Q: The target is a nucleotidyltransferase domain-containing protein from Thermoproteota: MRYYRLDWREREALMEKLRDRVSADGGIVFAYVHGGFLRREFFRDVDVAVWIRDEGEAFQYAVDFSVRLEEELGLPVDVQVLNEAPLPFKFHVFTGGRLIFSRDEELRLRILEGAVKEYLDFKFLTSLIARLA

The starting binder is a nanobody, numbered sequentially along its chain: QVQLVESGGGVVQAGGSLRLSCAASGSTDNILVMAWYRQAPGNVRRLVAAIRTSSNKTNYEDSVRGRFTISRDNAENTVSLQMNSLKPEDTAIYYCNVLQASSRTGSLEPSWGQGTQVTVSS

Modelled complex:
């Protein structure tokens, strides 16, 4: 089991390299970095959540793109596709992640708003169900 | 970055009314939700009512539905909570909250007011 430790400047340089690589892929609309890389002194990998144009390519991005990024960065990279991810995961990324690239800010903001709507609907529904029980 | 100023709390008899107000200032771009939370002694902070800025659609916790009304003034970035038919169970510290898509991180970030006490006596 291997852990990595990068200082702030090294992490910013890594994020810039991720941005360059992610933005070069025309199939990616926006991307976030999230997880322990942003918050922990030691981390095992870099988590990258992407929104892609063609949901049918989700497996390719999760597997092949992860491997390519790992080879280029020299660190383990875990790519997750946001498009059909469960709400708890999307909300985790959108509240604790850091945007590294977007080519369509209007779409991104609509997706953020949609996640907030689903979160509010869930929160009020579960409160109602608990009251009736 | 976003500063929230709350007003309108106080002491009121059961059956009475209060109106809470919260003005947002500073970097107010891309506020997606304005909301009121409350925290009774010994309890966690809980969402009471929310309003979405794009559609003005509202959500209410079931115990306040029909008694409380959340509203906002777009021009002044102000959210209000009209509280009618107050009950002792409504006694709590009420907090203003906004949820904003941060231009710095791209993430949803909450901002909180300092809270205003509402006390409903029987």
């Amino acid at each position: 089991m291997r852990y990595y430790r990068l200082d702030w400047r090294e992490r910013e340089a890594l994020m810039e390299k991720l941005r360059d690589r992610v933005s070069a892929d025309g199939g990616i609309v926006f991307a976030y970095v999230h997880g322990g890389f942003l918050r922990r002194e030691f981390f095992r990998d870099v988590d990258v959540a992407v929104w892609i144009r063609d949901e049918g390519e989700a497996f390719q991005y999760a597997v092949d793109f992860s491997v390519r990024l790992e080879e280029e960065l020299g660190l383990p990279v875990d790519v997750q596709v946001l498009n059909e991810a469960p709400l708890p995961f999307k909300f985790h990324v959108f509240t604790g992640g850091r945007l590294i690239f977007s080519r369509d800010e209007e779409l991104r903001l609509r997706i953020l708003e949609g996640a907030v709507k689903e979160y509010l609907d869930f929160k009020f529904l579960t409160s109602l169900i608990a009251r009736l029980a | 970055q976003v500063q929230l100023v709350e007003s309108g709390g106080g002491v009121v008899q059961a059956g009475g009314s209060l109106r809470l107000s919260c003005a947002a200032s500073g970097s107010t771009d891309n506020i997606l939700v304005m909301a009121w939370y409350r925290q009774a002694p010994g309890n966690v902070r809980r969402l009471v009512a929310a309003i979405r800025t794009s559609s003005n659609k509202t959500n209410y916790e079931d115990s306040v539905r029909g008694r409380f009304t959340i509203s906002r003034d777009n021009a002044e970035n102000t959210v209000s909570l009209q509280m009618n038919s107050l009950k002792p169970e409504d006694t709590a510290i009420y907090y203003c909250n906004v949820l904003q898509a941060s231009s710095r991180t791209g993430s949803l970030e909450p901002s909180w007011g300092q809270g205003t006490q509402v006390t409903v006596s029987s």

Where do they meet?

A: On a largely helical surface of the target, including F91, F94, T95 and the stretch from R108 to A130, beside strand residues Y32 and L99. All structures and binding outcomes here are computed, not measured. Each candidate mutates the binder and is compared with the parent sequence, the best design so far.

Q: What does L32G do in CDR1?

A: Binder L32 rests against target L112 and E113. Predicted affinity falls sharply, and no reliable pose emerges. Glycine probably strips away useful nonpolar contact.

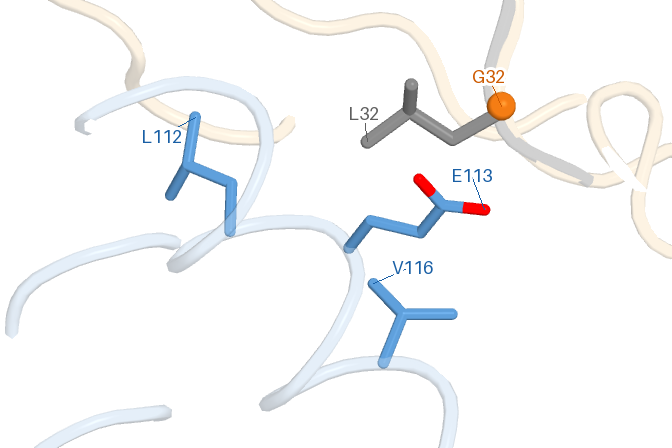
L32G overlaid on the parent pose near target L112, E113 and V116, with the old side chain gray, the new orange and the target blue. Only one of the repeated predictions is pictured each time, with dashes for its possible hydrogen bonds; the text goes by what most predictions agree on, which may be fewer bonds.

Q: And L32G+T105H?

A: Besides the leucine, this replaces CDR3's T105, which hydrogen-bonds backbone to backbone with target L99. The predicted effect is strongly negative, with the pose uncertain. L32G alone does as much, so histidine's role is unclear.

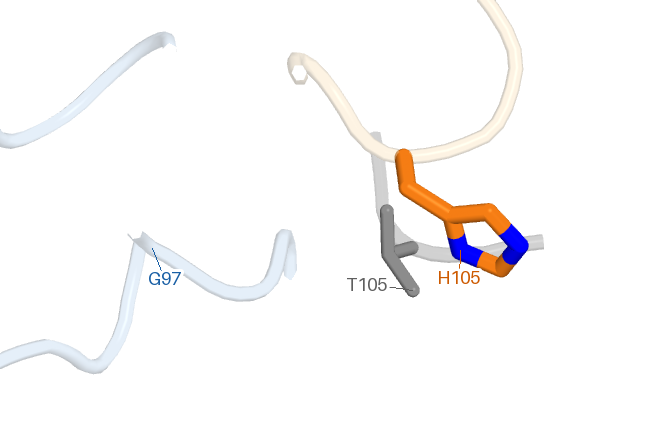
T105H beside target G97.

Q: How about L32Y+S54Y+A101K+T105M?

A: Along with binder L32 and T105, this changes S54, which grazes target E113, and A101, which grazes target L109 and L112. Predicted affinity is far lower. Four larger side chains may crowd the interface, but without a dependable pose none can be singled out.

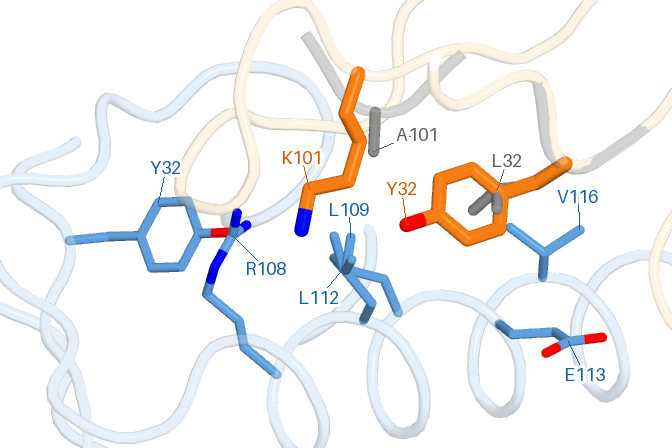
L32Y and A101K overlaid on the parent pose near target R108, L109 and L112.

Q: What of A101R+L108M?

A: Binder A101 makes only light contact, whereas binder L108 nestles among target F91, F94, T95, L112 and V116 and shares a backbone hydrogen bond with F94. The pair is predicted to weaken binding greatly, leaving no clear pose. Methionine may fit that hydrophobic patch poorly, or arginine may repel target R108.

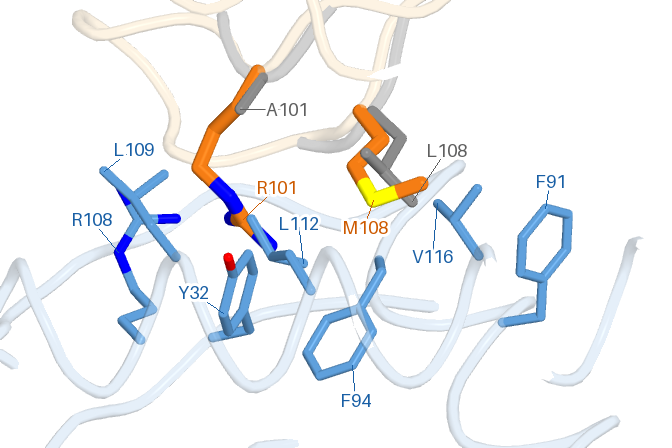
A101R and L108M overlaid on the parent pose near target F91, F94 and R108.

Q: G106V+L108Y?

A: Binder G106 hydrogen-bonds through its backbone to target Y32 and R108, close to the patch binder L108 fills. Predicted affinity drops steeply, and the binder has no settled placement. Either added bulk could dislodge CDR3.

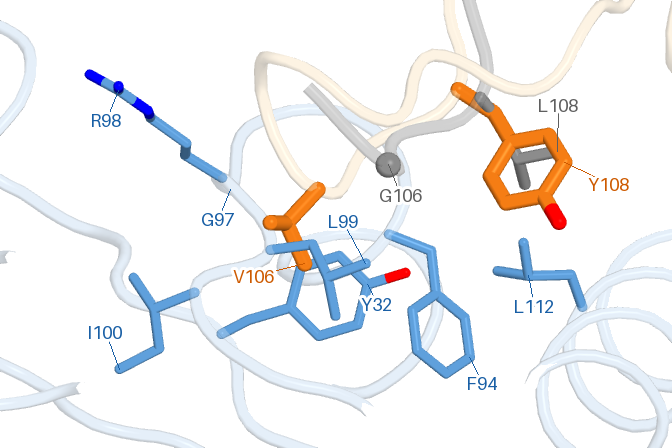
G106V and L108Y overlaid on the parent pose near target Y32, F94 and L112.

Q: What about G106L alone?

A: This replaces only the glycine bonded to target Y32 and R108. The predicted effect is large and negative, with no trustworthy pose. The position probably lacks room for a side chain, or needs a backbone shape that glycine adopts easily.

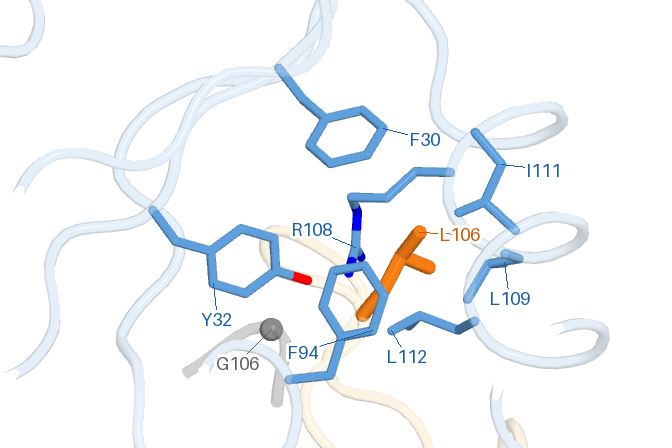
G106L overlaid on the parent pose near target Y32, F94 and R108.

Q: N30Y+S54K+G106K+L108I?

A: Binder N30 and S54 brush target L109 and E113 respectively, while binder G106 and L108 make the CDR3 contacts just described. Predicted affinity is much lower, and the pose is unresolved. Losing the glycine could be enough to explain it.

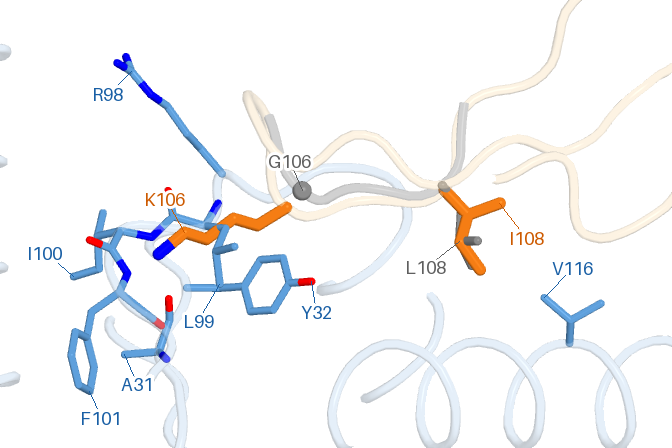
G106K and L108I overlaid on the parent pose near target Y32, L99 and V116.

Q: What does R52K do in CDR2?

A: Binder R52 lies against target L120 and K117, close to the latter's like charge. The swap is predicted to weaken binding severely, and no reliable pose remains. Lysine keeps the positive charge, but the contacts don't explain why it fares worse than arginine.

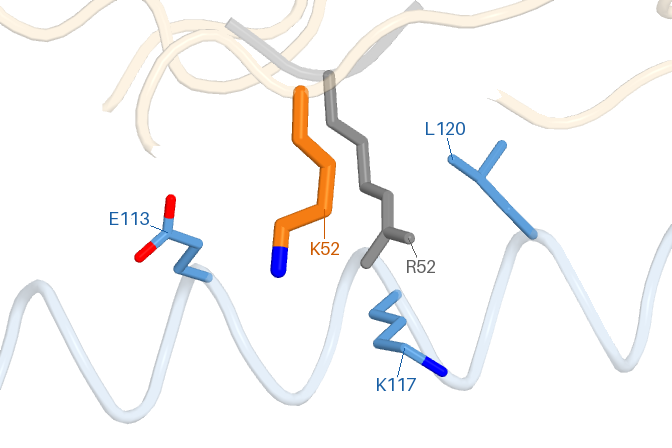
R52K near target E113, K117 and L120.

Q: And R52Q+S54P+T105L+G106Q?

A: These replace the arginine beside target K117, the serine grazing target E113, and two CDR3 residues with backbone bonds to the target. Predicted affinity falls a long way, without a clear pose. The missing glycine could mask any benefit from the other mutations.

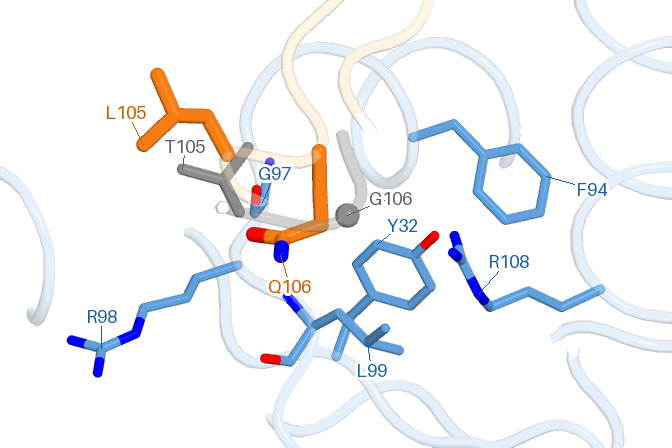
T105L and G106Q near target Y32, L99 and R108.

Q: How does V33F+R52Q+L99W+S107T fare?

A: Binder V33 touches target V116 and L120, binder R52 sits by target K117, and binder L99 touches target V116. Binder S107 contacts target T95 and bonds to the backbone of target G97. Predicted affinity rises sharply, making this the parent sequence.

Binder F33 adds contact with target K117, and W99 spans target F91, V116 and Y119. Binder Q52 hydrogen-bonds to target E113, while T107 only skims the surface. Broader aromatic packing and relief of charge repulsion are plausible causes, though the four mutations arrive together.

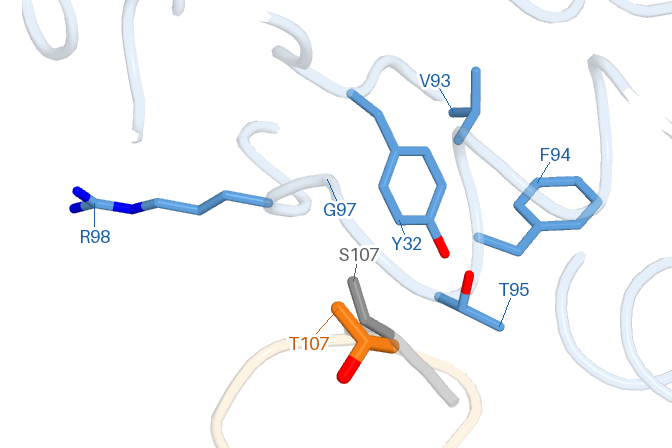
S107T near target F94, T95 and G97.

Q: What happens with F33V+W99L?

A: This reverts the two aromatics, which cover target F91, V116, K117, Y119 and L120. The predicted effect is strongly negative. The smaller residues reach only target V116 and L120, and binder L32 loses target L112. The aromatics evidently matter as a pair, though their separate shares are unknown.

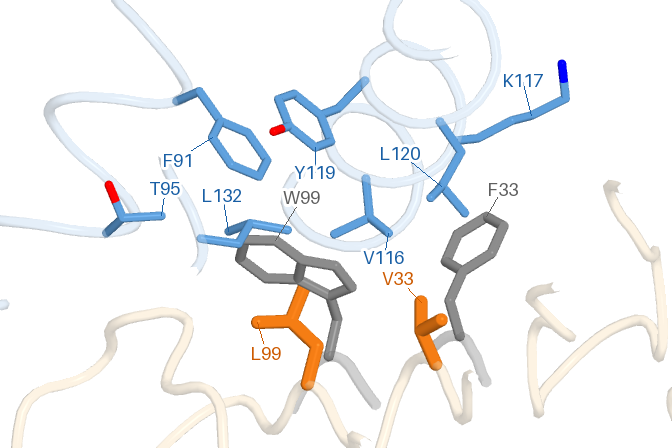
F33V and W99L near target F91, V116, Y119 and L120.

Q: And S55D?

A: Binder S55, in CDR2, has no lasting contact with the target. The mutation is predicted to strengthen binding and joins the parent sequence. Aspartate makes no steady contact either, so the contacts leave this gain unexplained.

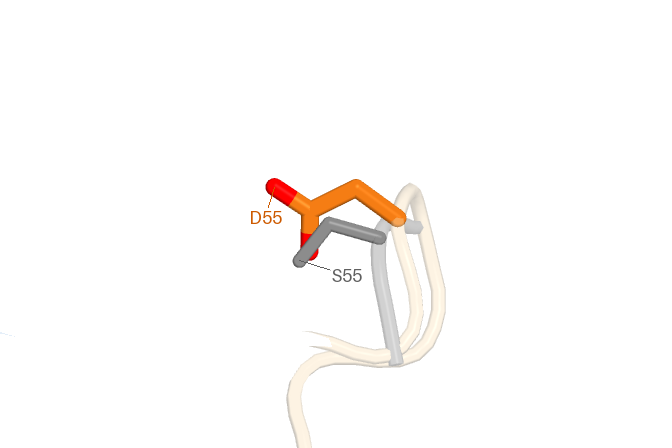
S55D, with no target residue close enough to draw.

Q: F33W?

A: Binder F33 now lies across target E113, V116, K117 and L120. Predicted affinity is far lower. Tryptophan keeps all but E113, yet three other binder contacts disappear: L47 with target L120, A50 with target F124, and W99 with target Y119. The larger ring probably pushes neighbouring surfaces apart.

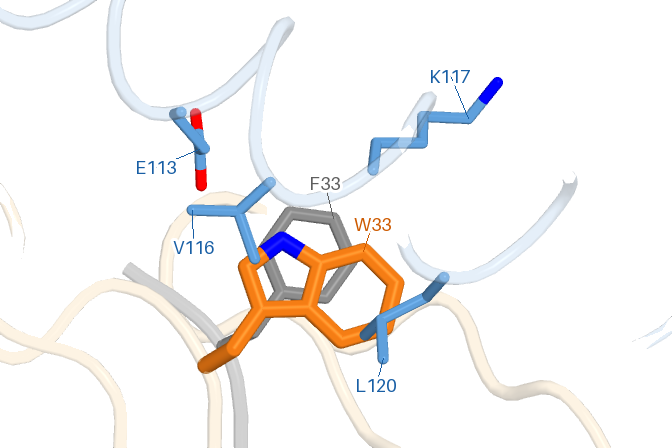
F33W near target E113, V116, K117 and L120.

Q: What about A101S+S102N?

A: Binder A101 grazes target L109 and L112, and binder S102 has no stable contact. The predicted effect is positive, and both mutations enter the parent sequence.

Binder S101 hydrogen-bonds to target R108, while N102 stays uninvolved. Binder S54 and T107 gain hydrogen bonds to target E113 and G97 respectively, and binder L108 regains target T95. The new hydroxyl may help seat CDR3, though neither mutation is tested alone.

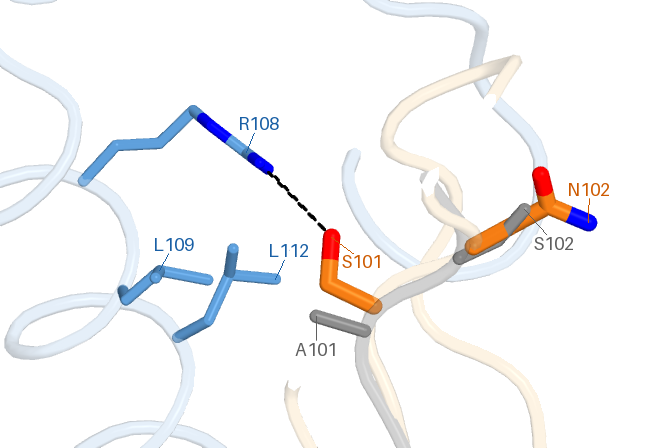
A101S and S102N near target R108, L109 and L112.

Q: What does G106Q do in this parent?

A: The glycine still bonds to target Y32 and R108. Predicted affinity plunges, and the pose becomes unreliable. A polar side chain fails as leucine does, suggesting that space or backbone shape is the constraint.

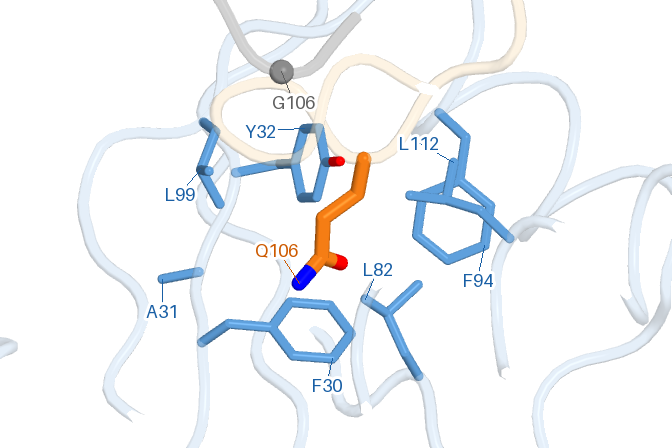
G106Q overlaid on the parent pose near target Y32, F94 and L99.

Q: N30Q+N59R+G106L+L108G?

A: Binder N30 touches target L109, and binder N59 bonds to target D121 and contacts F124. Binder G106 and L108 hold their usual CDR3 contacts. The set is predicted to weaken binding greatly, with no dependable pose. G106L is damaging alone, and removing the leucine at 108 probably empties the hydrophobic patch too.

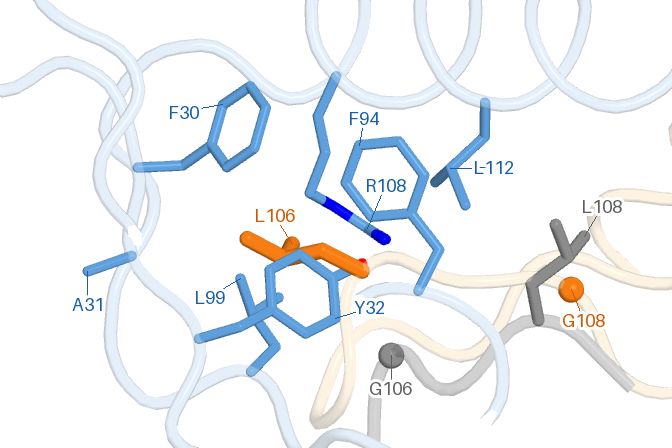
G106L and L108G overlaid on the parent pose near target Y32, F94 and R108.

Q: And F33W+G106A?

A: These replace the ring over target V116 and L120 and the glycine by target Y32. The predicted effect is heavily negative, and the pose is uncertain. Since F33W is harmful alone, this cannot show whether alanine is tolerated.

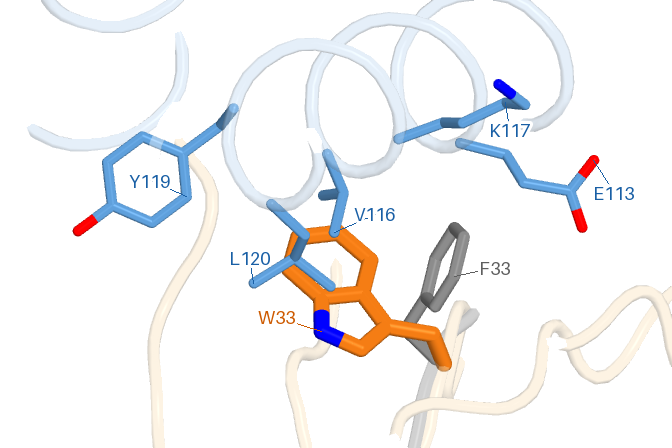
F33W overlaid on the parent pose near target V116, K117 and L120.

Q: How about F33W+S101M?

A: The same phenylalanine is replaced, along with the serine bonded to target R108. Predicted affinity falls markedly. The pose shifts: binder W33 misses target L120, M101 merely brushes target R108, L109 and L112, and binder N30 and L32 lose contacts. Framework residues Y37 and V44 meet target F124 instead. Extra bulk and the lost hydrogen bond may both contribute.

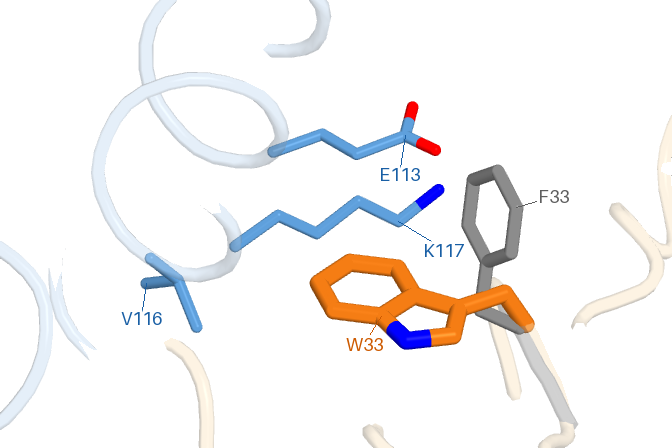
F33W near target E113, V116 and K117, with the parent overlaid on the new pose.

Q: Which design comes out best?

A: The one carrying V33F+R52Q+S55D+L99W+A101S+S102N+S107T, with a confidently modelled interface and far higher predicted affinity than the start: QVQLVESGGGVVQAGGSLRLSCAASGSTDNILFMAWYRQAPGNVRRLVAAIQTSDNKTNYEDSVRGRFTISRDNAENTVSLQMNSLKPEDTAIYYCNVWQSNSRTGTLEPSWGQGTQVTVSS

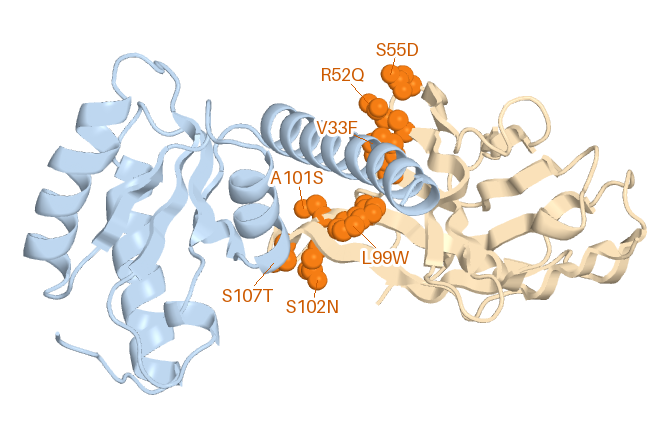
The final complex, with the target pale blue, the binder pale orange and mutated side chains as orange spheres.

Q: What does this target want from a binder?

A: The predictions favor nonpolar cover for its helices: phenylalanine at binder 33 over target V116 and L120, paired with tryptophan at binder 99 against target F91 and Y119. They favor keeping binder L32 against target L112, and G106 with its backbone bonds to target Y32 and R108. Binder L108 fills the hydrophobic patch around target F94, though it is never mutated alone.

Around that core, the best design uses neutral hydrogen bonders: binder Q52 and S54 for target E113, N59 for target D121, and S101 for target R108. Aspartate at binder 55 is also favored, for unclear reasons. The predictions argue against glycine at binder 32, tryptophan at 33, lysine at 52, and replacing the glycine at 106.